# Substitutions in a minibinder against a PadR family regulator

The target is a PadR family transcriptional regulator from Bacillales.

Target sequence: MKMKDNWTFQLKKGSFELAILFLLHSEPMYGYEITKRLKETEELSISGGAIYPILNRMYKKGFINFYWGESDKGPPKKYYYINELGLKTLRSRMDTYQKVYKALSSLGGDKIDS

Starting minibinder sequence: GEENLTEEEAEEREKRDNAKEFNMLRRIAKAQIKKSGLKITKASLVKFGNELKKAGYFDTDAEVDGFADMVLKLQ

A model of the two together, with the target as the first chain:
Amino acid sequence: MKMKDNWTFQLKKGSFELAILFLLHSEPMYGYEITKRLKETEELSISGGAIYPILNRMYKKGFINFYWGESDKGPPKKYYYINELGLKTLRSRMDTYQKVYKALSSLGGDKIDS
Amino acid sequence: GEENLTEEEAEEREKRDNAKEFNMLRRIAKAQIKKSGLKITKASLVKFGNELKKAGYFDTDAEVDGFADMVLKLQ
């Protein structure tokens, strides 16, 4: 129960763009769906309205786009999807993340305590 | 604040915001088409949607077609 330290918070906050790119790699989603999917993992959980500034920033960076799709009930939905630049960014950032993790693991060995 | 919205409240906020954006585009599309002396049809909506694509709002022809279909469906 040490989720209050600033390092853990910054790591989680810095991972949302990568997490969203992963989700949108599998299928287009609207913001509510993305929020629900992130909440399935405690480490990536996000509060209800916080996704929209992140999506807007990713759209402005050119990583994602959207289309207007049908809704079961109510008005048309914005369905976000990953574009070619977004996919390149996903691959590059995941590669970097994996390399940093492996480098850190090599410094300390495999186990700290269990 | 918005950070404490329930899943239902967050979904409702998204629905409202999307409706505002889509309805604004729909009204602008219809006004511009009528100003050009055209009827509201799939063809005239695609023509308007292509201007949005040129402006960078849509990326693909499929997105333009989907917009046009949605406007016609909601008539």
């Amino acid at each position: 129960m040490k989720m209050k330290d600033n390092w853990t918070f910054q790591l989680k906050k810095g991972s949302f763009e990568l997490a969203i790119l992963f989700l949108l790699h599998s299928e287009p989603m609207y913001g509510y769906e993305i929020t629900k999917r992130l909440k399935e993992t405690e480490e990536l959980s996000i509060s209800g309205g916080a996704i929209y500034p992140i999506l807007n920033r990713m759209y402005k960076k050119g990583f994602i786009n959207f289309y207007w799709g049908e809704s079961d009930k109510g008005p048309p939905k914005k369905y976000y999807y990953i574009n070619e630049l977004g996919l390149k960014t996903l691959r590059s950032r995941m590669d970097t993340y994996q390399k940093v993790y492996k480098a850190l693991s090599s410094l300390g060995g495999d186990k700290i305590d269990s | 604040g918005e950070e404490n919205l329930t899943e239902e409240e967050a979904e409702e906020r998204e629905k409202r915001d999307n409706a505002k954006e889509f309805n604004m585009l729909r009204r602008i599309a219809k006004a511009q088409i009528k100003k050009s002396g055209l009827k509201i049809t799939k063809a005239s909506l695609v023509k308007f949607g292509n201007e949005l694509k040129k402006a960078g709002y849509f990326d693909t022809d499929a997105e333009v077609d989907g917009f046009a279909d949605m406007v016609l469906k909601l008539q």

Nothing here rests on measurement; every structure and outcome is a computed prediction.

1. The first variant combines Glu21→Leu and Phe67→Met. In the starting binder, Glu21 lies against target Trp68 and forms a salt bridge with target Lys78, while Phe67 only grazes that tryptophan. As a result of these substitutions, much of the predicted affinity is lost. No reliable bound structure emerges. Removing the salt bridge is a plausible cause, but the two changes cannot be judged separately. The starting design remains the running best.

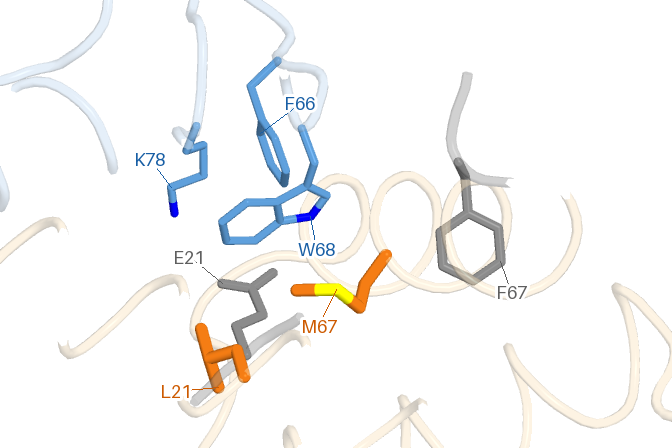
Glu21→Leu and Phe67→Met near target Phe66, Trp68 and Lys78, with old side chains in gray, new ones in orange and target residues in blue. The close-ups each come from a single predicted structure, whose polar contacts are dashed; the discussion ignores those that don't recur across predictions.

2. Glu11→Leu and Glu14→His both alter the binder's first helix. Glu11 rests on target Tyr32, and Glu14 hydrogen-bonds to target Tyr52 and the target backbone at Gly31 and Tyr32. The pair yields a binder predicted to grip far less firmly than the running best. Its placement becomes uncertain. A carboxylate can accept several hydrogen bonds at once, which histidine probably cannot reproduce, although the leucine may also contribute.

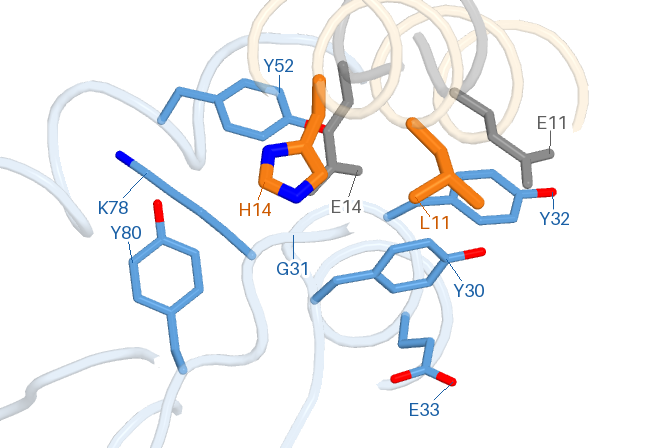
Glu11→Leu and Glu14→His, laid onto the earlier design's pose, with target residues including Tyr30, Gly31, Tyr32 and Tyr52.

3. Leu25→Gln replaces a first-helix residue that only brushes target Trp68. With glutamine in place, modelled binding is much weaker than for the running best. No dependable pose is found. So light a contact hardly explains the loss; the leucine may instead support the binder's own hydrophobic packing, where a polar amide would fit poorly.

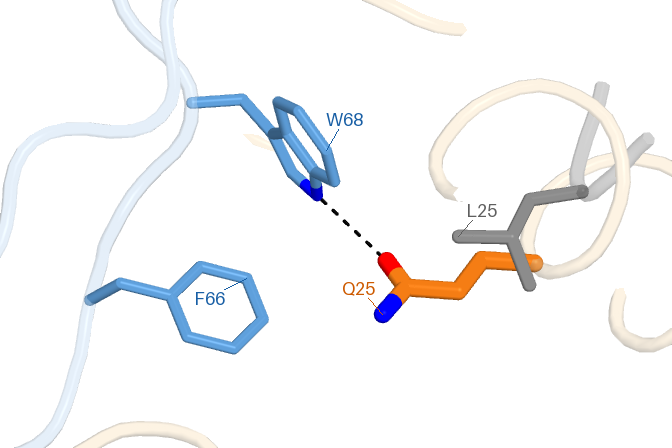
Leu25→Gln beside target Phe66 and Trp68.

4. Glu14→Tyr exchanges the glutamate lodged among target Tyr30, Gly31, Tyr32 and Tyr52 for an aromatic residue. Under this variant, interaction with the target is predicted to be disfavoured. The new ring still touches target Tyr52, but the glutamate's hydrogen bonds are gone. Despite its tyrosines, this site appears to call for a compact acceptor that can reach the backbone.

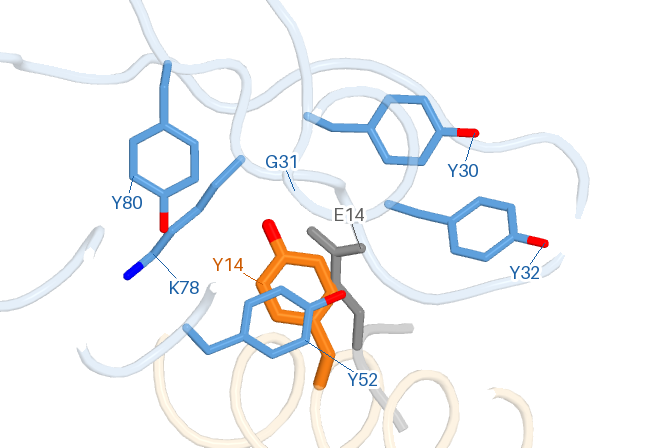
Glu14→Tyr among target residues including Tyr30, Gly31, Tyr32 and Tyr52.

5. Glu7→Arg is paired with Met70→Gln. Binder Glu7, in the first helix, skims target Tyr32 and Lys39; binder Met70, in the third, lies across target Gly69, Glu70 and Pro76. As a result of the pair, computed affinity is lost. The arginine meets target Tyr32 and the glutamine meets target Trp68 and Pro76, but binder Leu74 parts from that proline. Poorer nonpolar coverage may be responsible, though neither substitution is tested alone.

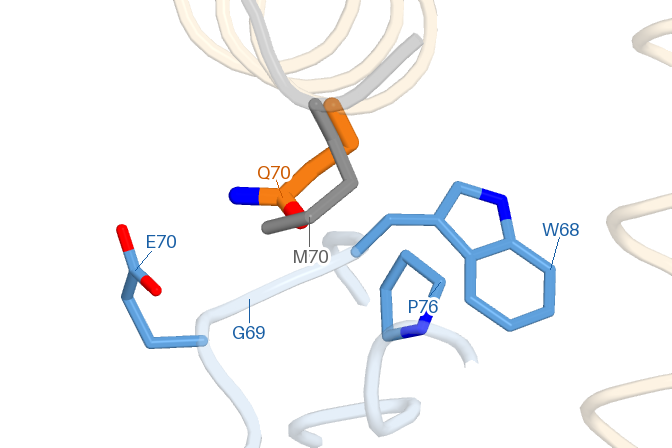
Met70→Gln with target Trp68, Gly69, Glu70 and Pro76.

6. Glu21→Trp changes only the binder residue that adjoins target Trp68 and pairs with target Lys78. It yields a binder expected to hold the target far less firmly than the running best. The complex has no trustworthy geometry. Tryptophan is uncharged and much larger than glutamate, so both the missing salt bridge and crowding are possible causes.

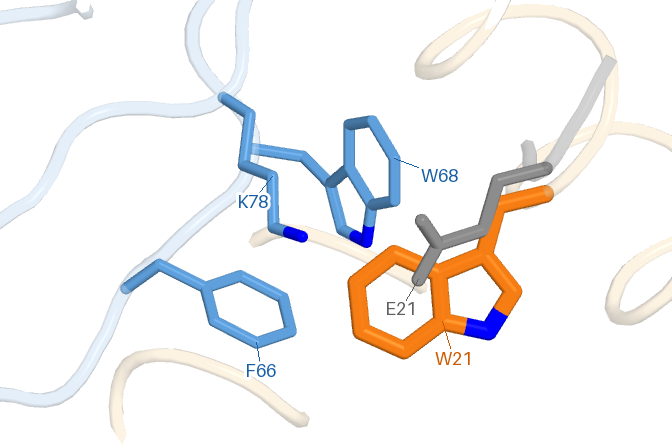
Glu21→Trp near target Phe66, Trp68 and Lys78.

7. Asn18→Leu and Leu25→Val fall on the same face of the first helix. Binder Asn18 contacts target Trp68 and Lys78, and binder Leu25 just reaches the tryptophan. With both in place, predicted binding is far weaker than for the running best. The new contacts cannot be assigned. Leucine may be a poor neighbour for the lysine, and β-branched valine may destabilize the helix, but their shares are unknown.

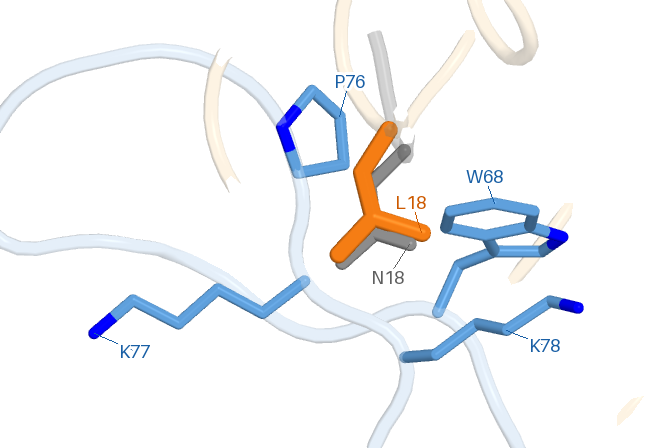
Asn18→Leu, laid onto the earlier design's pose, with target Trp68, Pro76, Lys77 and Lys78.

8. Glu7→Asp shortens a side chain at the fringe of target Tyr32 and Lys39, while Glu14→Lys reverses the charge facing the target backbone at Gly31 and Tyr32. Under this variant, the modelled interaction is strongly disfavoured. No convincing complex forms. Lysine cannot accept hydrogen bonds from backbone amides, making it the likelier cause, although the aspartate cannot be excluded.

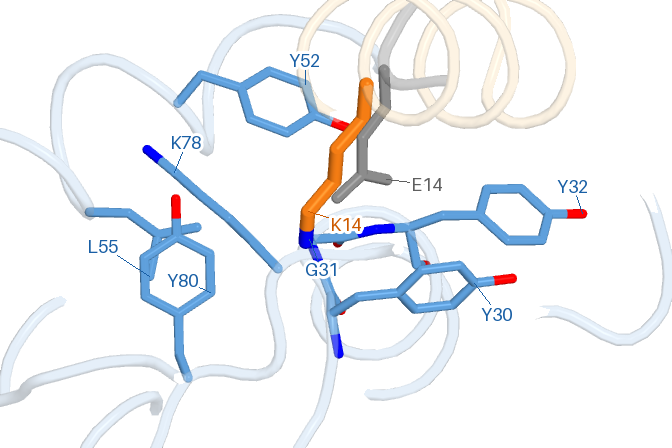
Glu14→Lys, laid onto the earlier design's pose, with target residues including Gly31, Tyr32, Tyr52 and Lys78.

9. Tyr57→His alters a binder loop residue that leans on target Phe66 and hydrogen-bonds to target Trp68. As a result, predicted affinity is lost. Histidine makes only glancing contact with the phenylalanine and lacks the hydrogen bond, presumably because its reach is shorter. The starting design is still the running best.

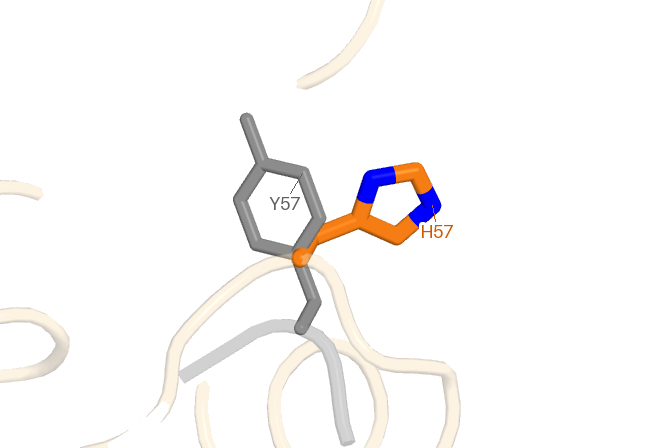
Tyr57→His, with the old binder laid onto the new pose and no target residue near enough to draw.

10. Asp59→Gln and Thr60→Ile lie in the same loop. Binder Asp59 hydrogen-bonds to target Asn65, whereas binder Thr60 has no lasting contact. Together they yield a binder predicted to grip more firmly, and both are carried forward. The glutamine now touches and hydrogen-bonds to target Tyr59, and the isoleucine rests on target Asn65. Binder Phe58 moves from target Trp68 to Phe66, binder Glu63 switches its hydrogen bond from target Tyr81 to Tyr59, and binder Tyr57 gives up its bond to target Trp68. The loop seems to reseat as a whole, so the credit belongs to the pair.

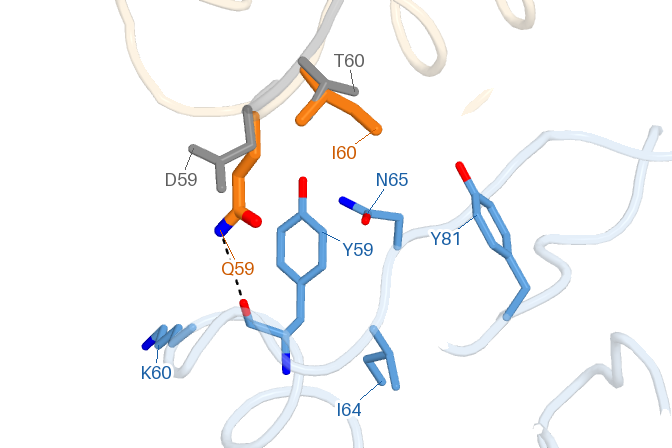
Asp59→Gln and Thr60→Ile, with the old binder laid onto the new pose, near target residues including Tyr59, Asn65 and Tyr81.

11. Gly66→Asn adds a side chain at a third-helix position that has no persistent target contact. With asparagine in place, computed binding is stronger, and this variant becomes the running best. The new residue fits against target Tyr67 and Trp68 and hydrogen-bonds to the latter's backbone. It probably fills a gap left by glycine while satisfying an exposed polar group on the target strand.

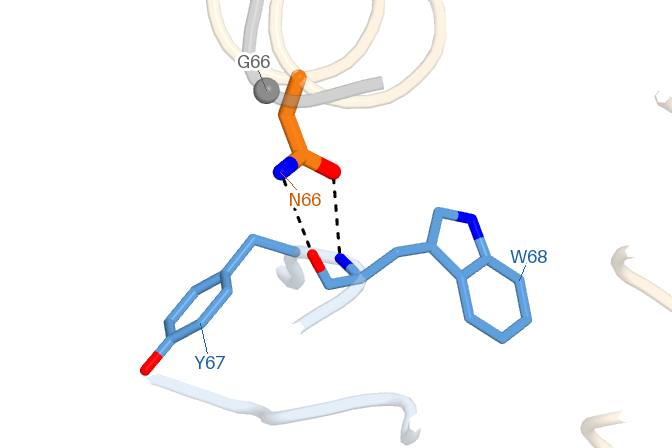
Gly66→Asn beside target Tyr67 and Trp68.

12. Lys15→Leu replaces a first-helix lysine that, in the running best, lightly touches target Lys77. Under this variant, the interaction is predicted to be essentially unaffected, and the substitution is not kept. Leucine makes fuller contact with target Lys77, and binder Glu11 gains a hydrogen bond to target Tyr30. These added contacts bring no evident benefit.

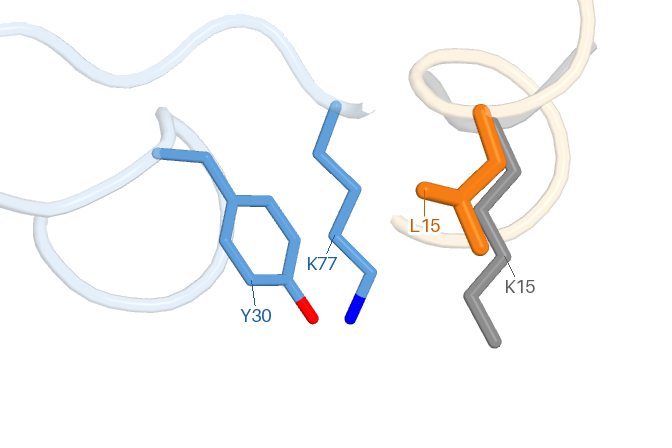
Lys15→Leu with target Tyr30 and Lys77.

13. Glu21→Lys reverses the charge of the binder residue beside target Trp68 and Lys78. As a result, affinity is lost in the prediction. The new lysine finds no stable partner, binder Tyr57 leaves target Tyr59 and Phe66, and binder Met70 leaves target Gly69. Like charges may repel here, but the feature shared with the leucine and tryptophan variants is loss of the salt bridge, suggesting that the negative charge matters.

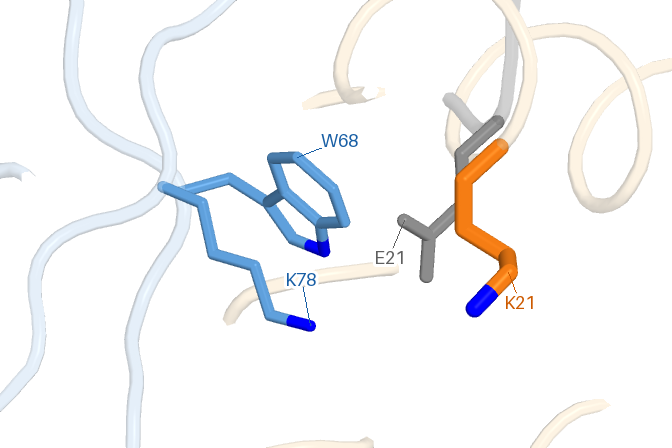
Glu21→Lys with target Trp68 and Lys78.

14. Ile33→Val trims a first-helix residue that does not consistently touch the target. It yields a binder modelled to grip more firmly, which becomes the running best. Valine makes no steady contact either. Elsewhere, the backbone of binder Glu3 gains a hydrogen bond to target Ser47, while binder Glu14 releases target Tyr30 and binder Tyr57 releases target Tyr59 and Phe66. These shifts do not clearly explain the gain; altered packing within the binder is one possibility.

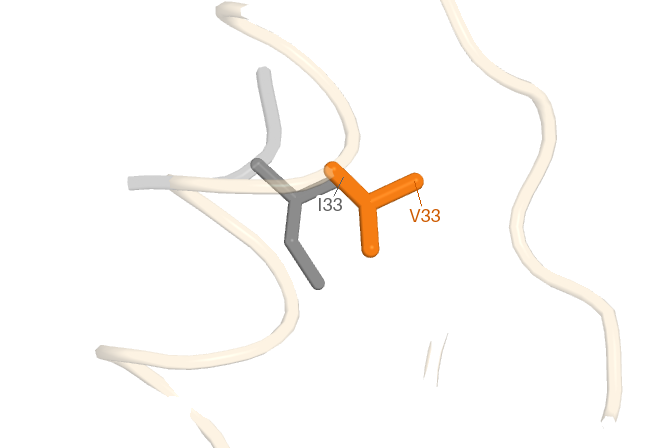
Ile33→Val, with no target residue close enough to show.

15. Lys39→Pro places a rigid residue in a binder loop, where the lysine has no regular target partner. With proline in place, expected binding is about the same as for the running best, and lysine is retained. Binder Glu14 regains contact with target Tyr30, but the proline stays out of the interface, in a loop that apparently tolerates it.

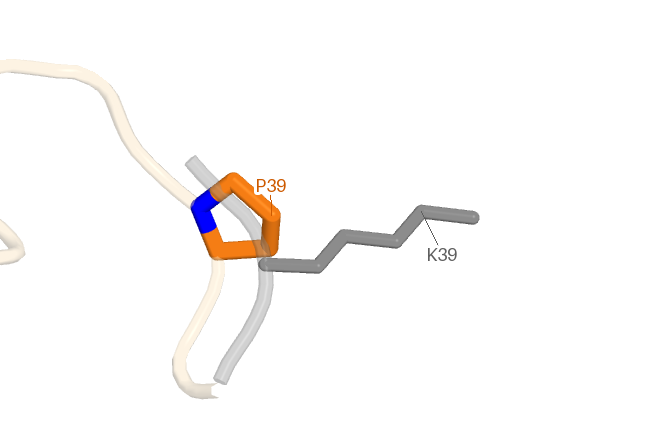
Lys39→Pro in the binder, with no target residue within drawing range.

16. Ile60→His replaces the binder loop residue resting on target Asn65. Under this variant, interaction is predicted to be heavily disfavoured. Histidine lies against target Tyr81 instead. Binder Gln59 loses its hydrogen bond to the backbone of target Tyr59, and binder Glu63 loses its hold on target Phe66, although binder Tyr57 returns to that residue. Isoleucine probably helps seat the loop so that its neighbours can reach the target backbone.

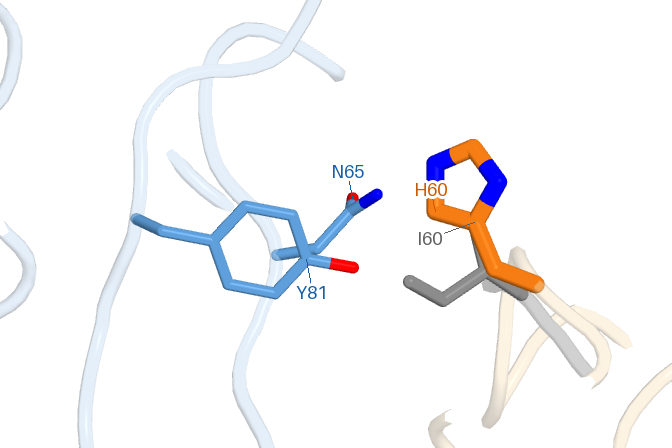
Ile60→His, with the old binder laid onto the new pose, near target Asn65 and Tyr81.

17. Asp69→Ser removes a charge from a third-helix position without sustained target contact. As a result, predicted affinity is neither appreciably gained nor lost, and the running best stands. Serine likewise finds no target partner, suggesting that this charge contributes little to recognition.

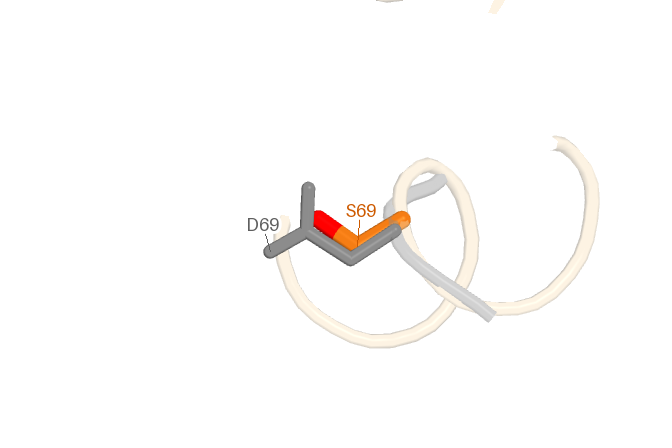
Asp69→Ser, with no target residue near enough to appear.

18. Gln32→Met changes a first-helix residue that also has no fixed contact with the target. It yields a binder computed to grip about as firmly as the running best, and it is not adopted. Methionine does not engage the target either, so its added hydrophobicity probably goes unused.

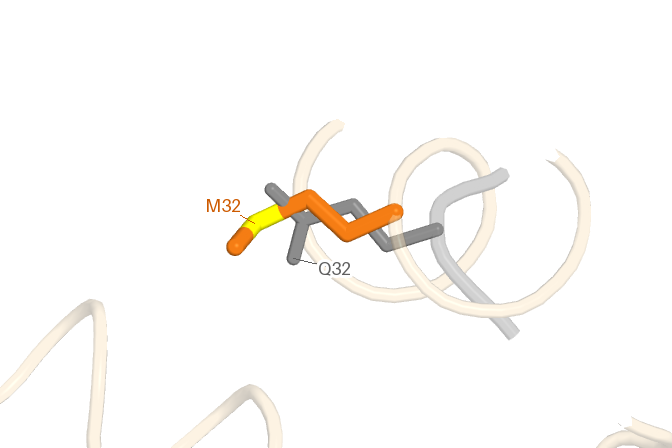
Gln32→Met, with no target residue close enough to draw.

The best design overall is variant 14, which carries Ile33→Val, Asp59→Gln, Thr60→Ile and Gly66→Asn. Its interface is modelled with confidence, and it is predicted to bind far better than the starting design.

Final minibinder sequence: GEENLTEEEAEEREKRDNAKEFNMLRRIAKAQVKKSGLKITKASLVKFGNELKKAGYFQIDAEVDNFADMVLKLQ

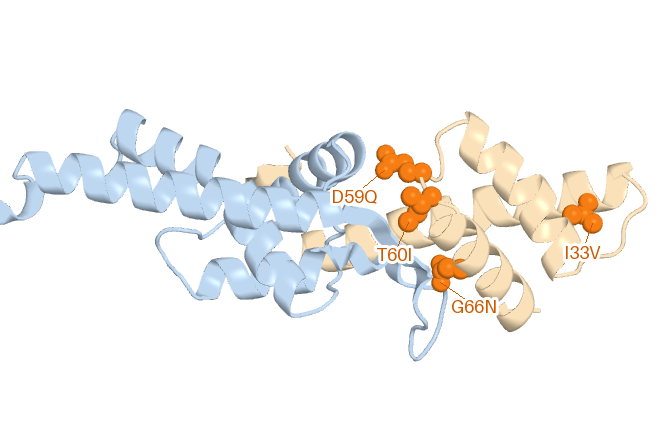
The whole final complex, with the target in pale blue, the binder in pale orange and side chains that differ from the start as orange spheres.

Against this target, the predictions favour acidic anchors on the binder's first helix: Glu14 to accept hydrogen bonds from target Tyr52 and the Gly31–Tyr32 backbone, and Glu21 to pair with target Lys78. They also favour close packing around target Trp68 and Pro76. Binder Asn18 flanks the tryptophan, nonpolar Phe22 and Met70 span both residues, and Leu74 covers the proline, although none of these binder positions is varied alone.

In the binder's loop and third helix, the favoured arrangement has Gln59 together with Ile60, meeting target Tyr59 and Asn65, while binder Phe58 and Glu63 engage target Phe66. A small amide at binder position 66 reaches the backbone of target Trp68. Valine is preferred at binder position 33, for reasons the contacts leave open.

The predictions argue against replacing either anchoring glutamate, putting glutamine in place of binder Leu25, or using histidine at binder position 57 or 60. The substitutions tried at binder positions 15, 32, 39 and 69 are tolerated but offer no predicted advantage.